Student: Which surface of the target does the binder cover?

Tutor: A largely helical face of bacterial RutC, aminoacrylate peracid reductase, with an adjoining loop. All structures and binding outcomes here come from computation, not measurement.

Student: The target is MARPVRVGNLVEVSGTAAADEQGNILGGDDYYEQTKAALRIIGEGLGQLGAFLEHVVRTRVYLRDPGRWEDAGRAHGEVFGQIRPANTIVGVAGFVDPRILVEVEATAVVEES

The starting antibody Fv is VH: EVQLVESGGGLVQPGGSLRLSCAASEFISSSYAMSWVRQAPGKGLEWVSVIAPGDTTYYADSVKGRFTISRDSSKNTLYLQMNSLRAEDTAVYYCARLEDGYYFYYWGQGTLVTVSS VL: DIQMTQPPSPLFASVGDRVTITCRASQSIAFFLAWYQQKPGKAPKLLIYKIDDLASGVPSRFSGSGSETEFTLTISSLQPDDFATYYCQQYLIMPYTFGQGTKVEIK

Backbone model:
Amino acid sequence: MARPVRVGNLVEVSGTAAADEQGNILGGDDYYEQTKAALRIIGEGLGQLGAFLEHVVRTRVYLRDPGRWEDAGRAHGEVFGQIRPANTIVGVAGFVDPRILVEVEATAVVEES
Amino acid sequence: EVQLVESGGGLVQPGGSLRLSCAASEFISSSYAMSWVRQAPGKGLEWVSVIAPGDTTYYADSVKGRFTISRDSSKNTLYLQMNSLRAEDTAVYYCARLEDGYYFYYWGQGTLVTVSS
Amino acid sequence: DIQMTQPPSPLFASVGDRVTITCRASQSIAFFLAWYQQKPGKAPKLLIYKIDDLASGVPSRFSGSGSETEFTLTISSLQPDDFATYYCQQYLIMPYTFGQGTKVEIK
Repeated sequence: MARPVRVGNLVEVSGTAAADEQGNILGGDDYYEQTKAALRIIGEGLGQLGAFLEHVVRTRVYLRDPGRWEDAGRAHGEVFGQIRPANTIVGVAGFVDPRILVEVEATAVVEES
Repeated sequence: EVQLVESGGGLVQPGGSLRLSCAASEFISSSYAMSWVRQAPGKGLEWVSVIAPGDTTYYADSVKGRFTISRDSSKNTLYLQMNSLRAEDTAVYYCARLEDGYYFYYWGQGTLVTVSS
Repeated sequence: DIQMTQPPSPLFASVGDRVTITCRASQSIAFFLAWYQQKPGKAPKLLIYKIDDLASGVPSRFSGSGSETEFTLTISSLQPDDFATYYCQQYLIMPYTFGQGTKVEIK
């Protein structure tokens, strides 16, 4: 589950894996599918605090295998191609659950209206 | 179980004002993003406004500056204050609850607003 | 703004027909697509969200497909209850926008 925190107009979403409430991994052994699911979960978490994906200014994509960056990047681009947050994709030594291939964190800033 | 009941529609002259209400039951409306969506007679659906948890508000350009979405958590009621009404604001106005902050899962029955001289 | 385009209405069909309704977005909306059904004098009803997830209580004859900019709602075997207007809607970027609607009429 995504765990967002809001202070004023700033919303921070902690590292989010493609996992449901029961701990099942969404998207199987597929970097593209796991990235899509993680971004969906981030969007849901943002909405709970009055922000939306269009307010995201920063993403970080953590990969078990950085060689798979194109699959994760494709999923990211499908969601953020018009929003264009600052993005970083990096490889990590691993995640607490070995089935997790990708984690994503995000920062959103809600517009002053 | 979830129920949304709109009220406050009616006939008003151009330049006039109306306040729509949407009474919510079986859920706490301040915990959800709530929205107004309108439909002109014989036409399609047009998103009007949303109020998100934490009371951040967003508006379609066509109503920005004229309409104000709000809610009163003590009455579990959503409002749309409509000022400077124009003929093109004539529509059935639906209240809706967004799920996951995004799509319109529950809808009220609608209330008709007619703006005519 | 993201424009959602549906083909011209009405679409005439008979009970038992396979009906497909298409929807095109003016730019990528990823998987942030919903379909609604509306009957005269009634509020819209959510059928599908996230391109292909059925809302609660929606019969399995309804399905969705597509990605990014091109989407399809399919009714595998049209039933009398399915004569209605169908709207697609994007919910990635505000303003949330709907297609013009596709009315399915009996022929």

I number each chain sequentially, and residues without VH or VL are the target's. VL Ser28 hydrogen-bonds to the Glu78 backbone, and VL Phe31 lies against Lys36 and Arg40. Does swapping Ser28 to Tyr and Phe31 to Gln at least match the start?

Tutor: It matches it in prediction, so the start remains the incumbent. VL Tyr28 only touches Glu78, while VL Gln31 bonds to the Lys36 backbone, perhaps trading one hydrogen bond for another.

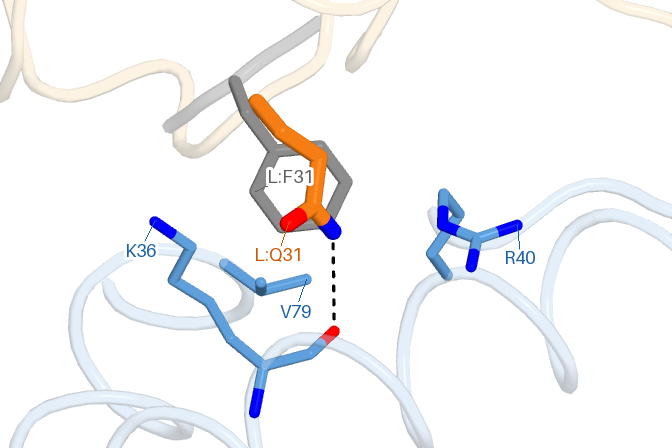
VL Phe31 to Gln near Lys36 and Arg40, with the old side chain gray, the new orange and target residues blue. These views use one predicted model apiece and draw its polar contacts as dashes; the text counts only contacts that most of the models share.

Student: VH Asp100 sits near like-charged Glu44, and VL Leu92 grazes Leu53, Glu54 and Val79. Do Asp100 to Asn and Leu92 to Ile gain or lose affinity?

Tutor: They lose a great deal of predicted affinity. No reliable pose emerges, so contacts cannot explain it.

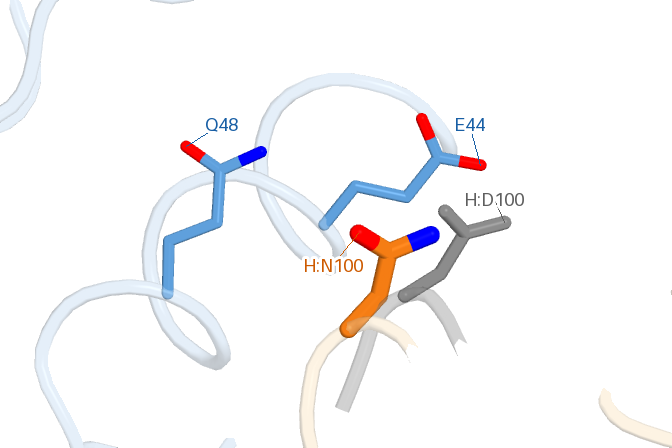
VH Asp100 to Asn, with Glu44 and Gln48.

Student: VH Pro53 rests on Gln48, and VH Thr56 brushes Arg6, Gly50 and Val110. Assess Pro53 to Val with Thr56 to Asn.

Tutor: Likely a large gain, and this becomes the incumbent. VH Val53 meets Leu49 and VH Asn56 bonds to the Glu111 backbone. Either may outweigh VH Tyr58's lost bond to Gly50.

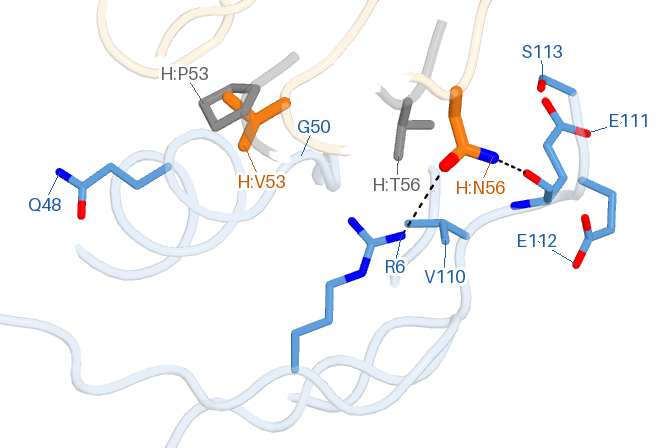
VH Pro53 to Val and Thr56 to Asn, with Gln48, Gly50 and Glu111.

Student: VH Tyr58 touches His55, and VL Phe32 covers Leu53 and Val79. Do Tyr58 to Lys and Phe32 to Trp improve affinity?

Tutor: No, predicted affinity drops. VH Lys58 forms a salt bridge with Glu111 and VL Trp32 reaches Arg40, but two backbone hydrogen bonds elsewhere vanish, suggesting a disturbed fit.

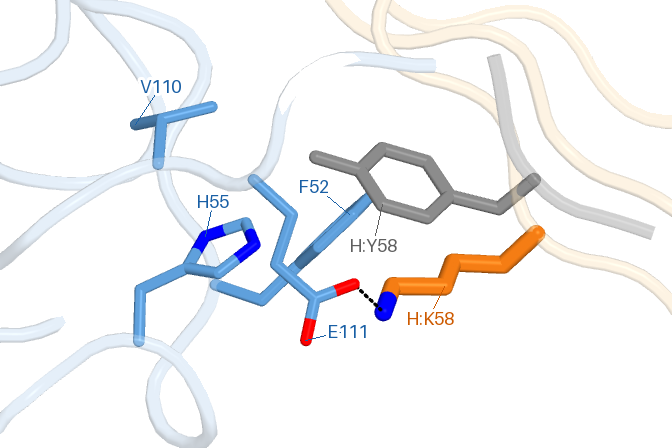
VH Tyr58 to Lys, with Phe52, His55 and Glu111.

Student: With VH Val53 on Leu49 and VH Tyr58 on His55, would Val53 to Ser and Tyr58 to Phe be better or worse?

Tutor: Worse, by prediction. VH Ser53 bonds to the Gln48 and Gly50 backbones, and VH Phe58 contacts Phe52, His55 and Ser113. That may not repay losing the nonpolar Leu49 contact and VH Asn56's bond to Glu111.

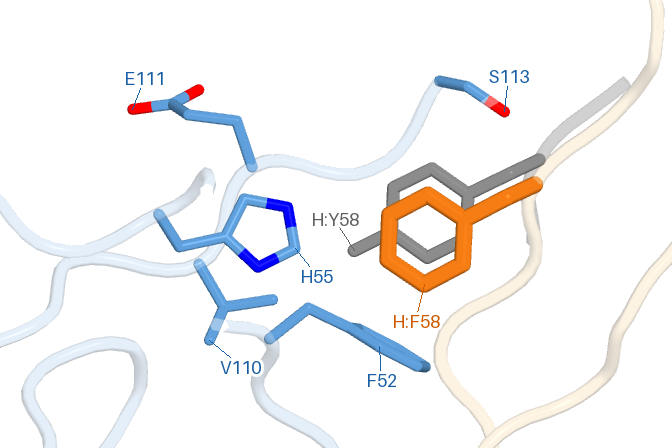
VH Tyr58 to Phe, with Phe52, His55 and Ser113.

Student: VL Phe31 lies on Lys36 and Arg40, VL Phe32 on Leu53 and Val79. What if both go to Ile?

Tutor: Expect much weaker binding. VL Ile31 keeps only Arg40, and VL Ile32 hardly reaches Leu53. Since Gln was tolerated at 31, I suspect the missing ring at 32.

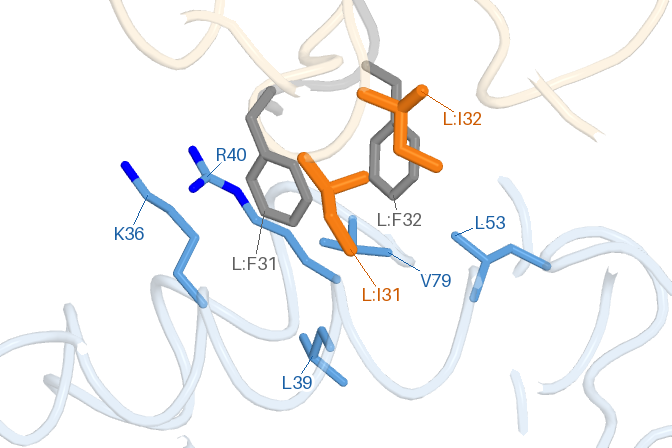
VL Phe31 and Phe32 to Ile, with Arg40, Leu53 and Val79.

Student: VL Met94 contacts Phe52 and Glu54, bonding to the latter through its backbone, while VL Tyr96 skims Phe52. Do Met94 to Lys and Tyr96 to Leu at least equal the incumbent?

Tutor: They surpass it in prediction and are carried forward. VL Lys94 keeps those contacts and adds a salt bridge to Glu54, a plausible cause, although VL Leu96, without steady contacts, could help indirectly.

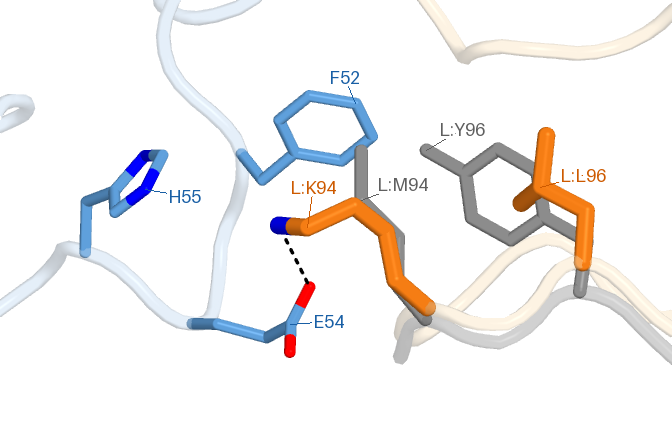
VL Met94 to Lys and Tyr96 to Leu, with Phe52 and Glu54.

Student: VH Val50 grazes Phe52, and VL Ile93 touches Glu54 and Ile83. Is Val50 to Ile with Ile93 to Val a gain or a loss?

Tutor: Neither is predicted, so the incumbent stays. VH Ile50 settles against Phe52 while VL Val93 gives up Ile83, and these may cancel.

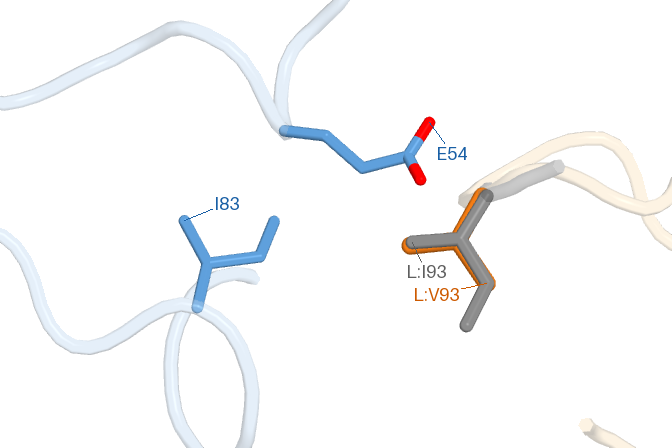
VL Ile93 to Val, with Glu54 and Ile83.

Student: VH Tyr58 now rests on Phe52 and His55, and VL Leu92 brushes Leu53 and Val79. Assess Tyr58 to Ser with Leu92 to Ile.

Tutor: Likely a large loss, with no dependable pose. Removing the ring may matter, but VL Ile92 also appeared in the earlier variant lacking a pose.

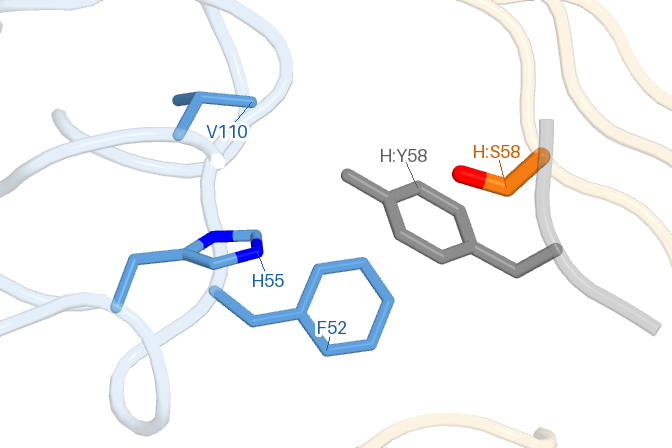
VH Tyr58 to Ser, with Phe52 and His55.

Student: VH Ala52 sits on Gly50. Does Ala52 to Thr improve affinity, alongside VH Tyr58 to Ile at the Phe52 and His55 contact?

Tutor: No, predicted affinity drops sharply. The pose is uncertain, so crowding at Gly50 or the loss of aromatic packing are only guesses.

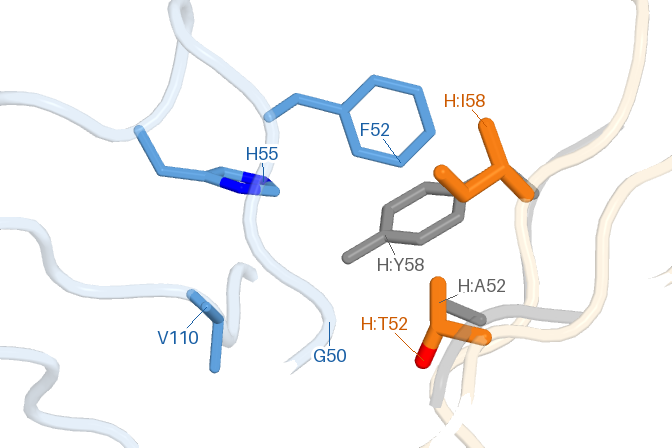
VH Ala52 to Thr and Tyr58 to Ile, laid onto the incumbent's pose near Gly50, Phe52 and His55.

Student: VH Asp100 touches Glu44 and Gly47 and bonds to Gln48. VH Tyr102 covers Gly47, Ala51 and Phe52, bonding to the Ala51 backbone. Would Asp100 to Glu and Tyr102 to Trp be better or worse?

Tutor: Far worse, as modelled. VH Glu100 keeps only Glu44 and VH Trp102 loses Ala51. Both hydrogen bonds go, perhaps because the larger side chains fit poorly.

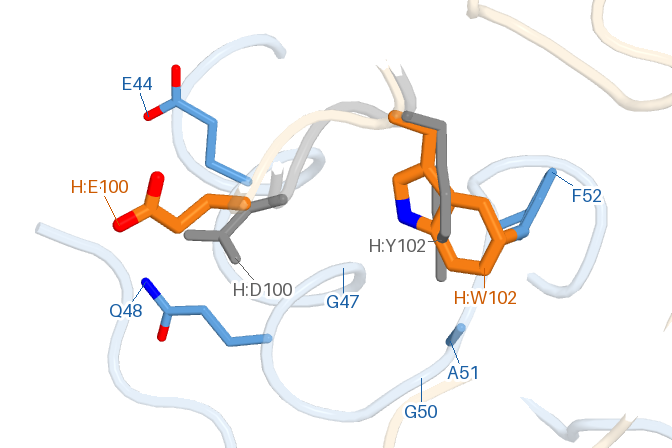
VH Asp100 to Glu and Tyr102 to Trp, with Glu44, Gln48, Ala51 and Phe52.

Student: What about taking that same VH Tyr102 to Val, with VL Gln27, which touches Gln82, to Glu?

Tutor: Expect much weaker binding. VL Glu27 still touches Gln82, but VH Val102 retains only Phe52. It probably lacks tyrosine's reach, and has no hydroxyl to offer the backbone.

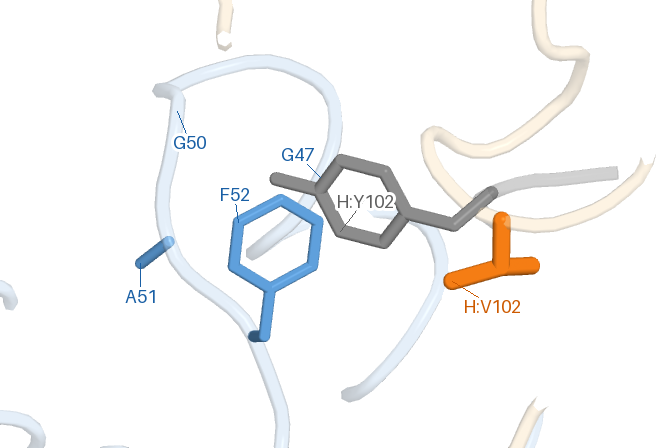
VH Tyr102 to Val, with Gly47, Ala51 and Phe52.

Student: VH Asp100 bonds to Gln48, and VL Lys94 pairs with Glu54. Do Asp100 to Ser and Lys94 to Met hold the incumbent's level?

Tutor: No, the variant is predicted to fall short. Packing survives, but the Gln48 bond and the salt bridge disappear, and either could account for it.

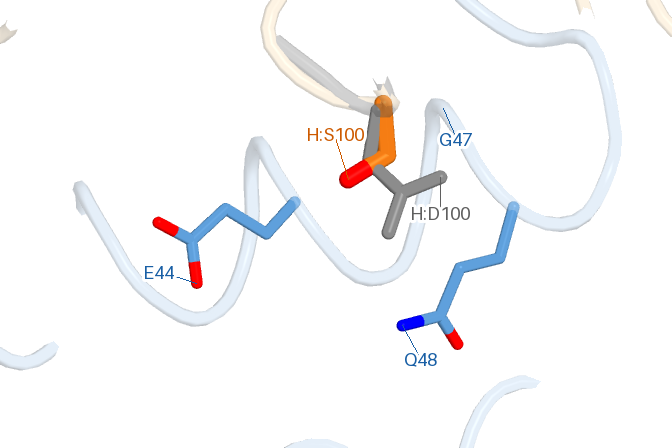
VH Asp100 to Ser, with Glu44, Gly47 and Gln48.

Student: From those same contacts, does VH Asp100 to Glu with VL Lys94 to Met gain or lose?

Tutor: It loses heavily in prediction. The salt bridge goes again, and VH Glu100 bonds to Gln48 but lies near Glu44. Only position 100 differs from the previous variant, so the longer acid seems worse than Ser, possibly through repulsion.

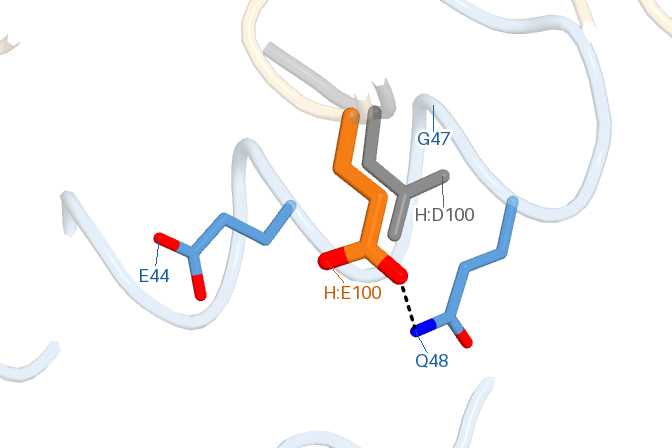
VH Asp100 to Glu, with Glu44, Gly47 and Gln48.

Student: VL Phe31 touches Lys36, Arg40 and Val79, while VL Lys50 lies against Arg40 and pairs with Glu44. Assess Phe31 to Val with Lys50 to Tyr.

Tutor: Likely a gain, giving a new incumbent. VL Val31 makes little contact, VL Tyr50 lies along Arg40 and hydrogen-bonds to Glu44, and VL Asp53 gains a salt bridge to Arg40. Removing a positive charge beside that arginine may help.

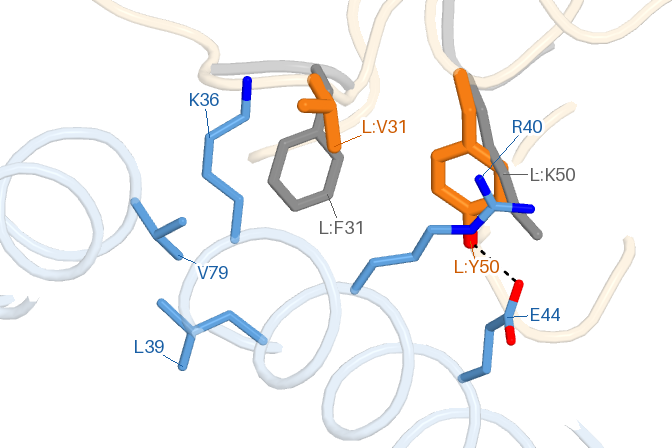
VL Phe31 to Val and Lys50 to Tyr, with Lys36, Arg40 and Glu44.

Student: VH Gly101 grazes Glu44, and VL Ser28 bonds to the Glu78 backbone. Do Gly101 to Gln and Ser28 to Tyr improve affinity?

Tutor: No, predicted affinity drops. VL Tyr28 loses that bond. VH Gln101 bonds to the Gly47 backbone but may displace VH Tyr102, which leaves Gly47 and Ala51.

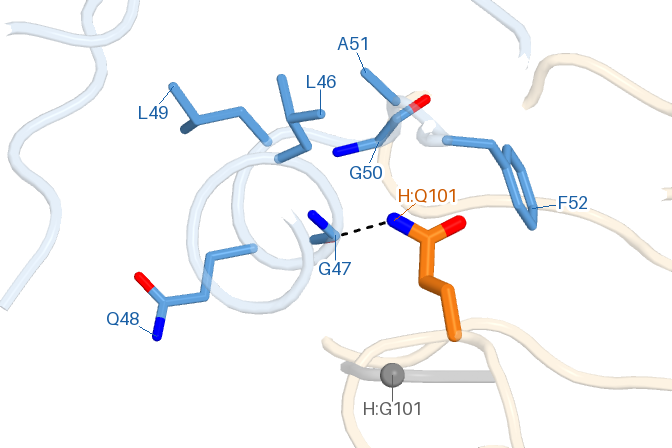
VH Gly101 to Gln near Gly47, Gly50 and Phe52, with the old binder laid onto the new pose.

Student: Which design is best overall?

Tutor: The one carrying VH Val53 and Asn56 with VL Val31, Tyr50, Lys94 and Leu96, predicted to bind far better than the start: VH: EVQLVESGGGLVQPGGSLRLSCAASEFISSSYAMSWVRQAPGKGLEWVSVIAVGDNTYYADSVKGRFTISRDSSKNTLYLQMNSLRAEDTAVYYCARLEDGYYFYYWGQGTLVTVSS VL: DIQMTQPPSPLFASVGDRVTITCRASQSIAVFLAWYQQKPGKAPKLLIYYIDDLASGVPSRFSGSGSETEFTLTISSLQPDDFATYYCQQYLIKPLTFGQGTKVEIK

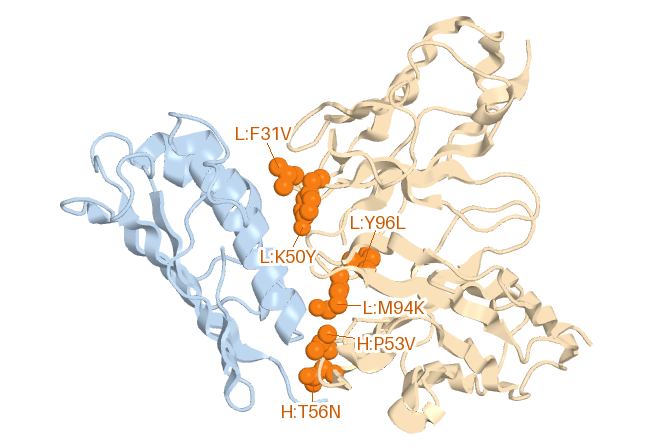
The final complex, target pale blue and binder pale orange, with side chains changed from the start as orange spheres.

Student: So what does this target want?

Tutor: The swaps came in pairs, so individual credit is tentative. The predictions favor aromatic rings around Phe52 and Leu53: tyrosines at VH 58 and 102, and phenylalanine at VL 32. They favor nonpolar VH Val53 against Leu49, and well-placed polar partners: VH Asn56 for the Glu111 backbone, VH Asp100 for Gln48, VL Lys94 for Glu54, and VL Tyr50 and Asp53 for Glu44 and Arg40. VL 31 seems more forgiving. They argue against shrinking those rings, enlarging VH 100 to 102, or placing Ile at VL 92.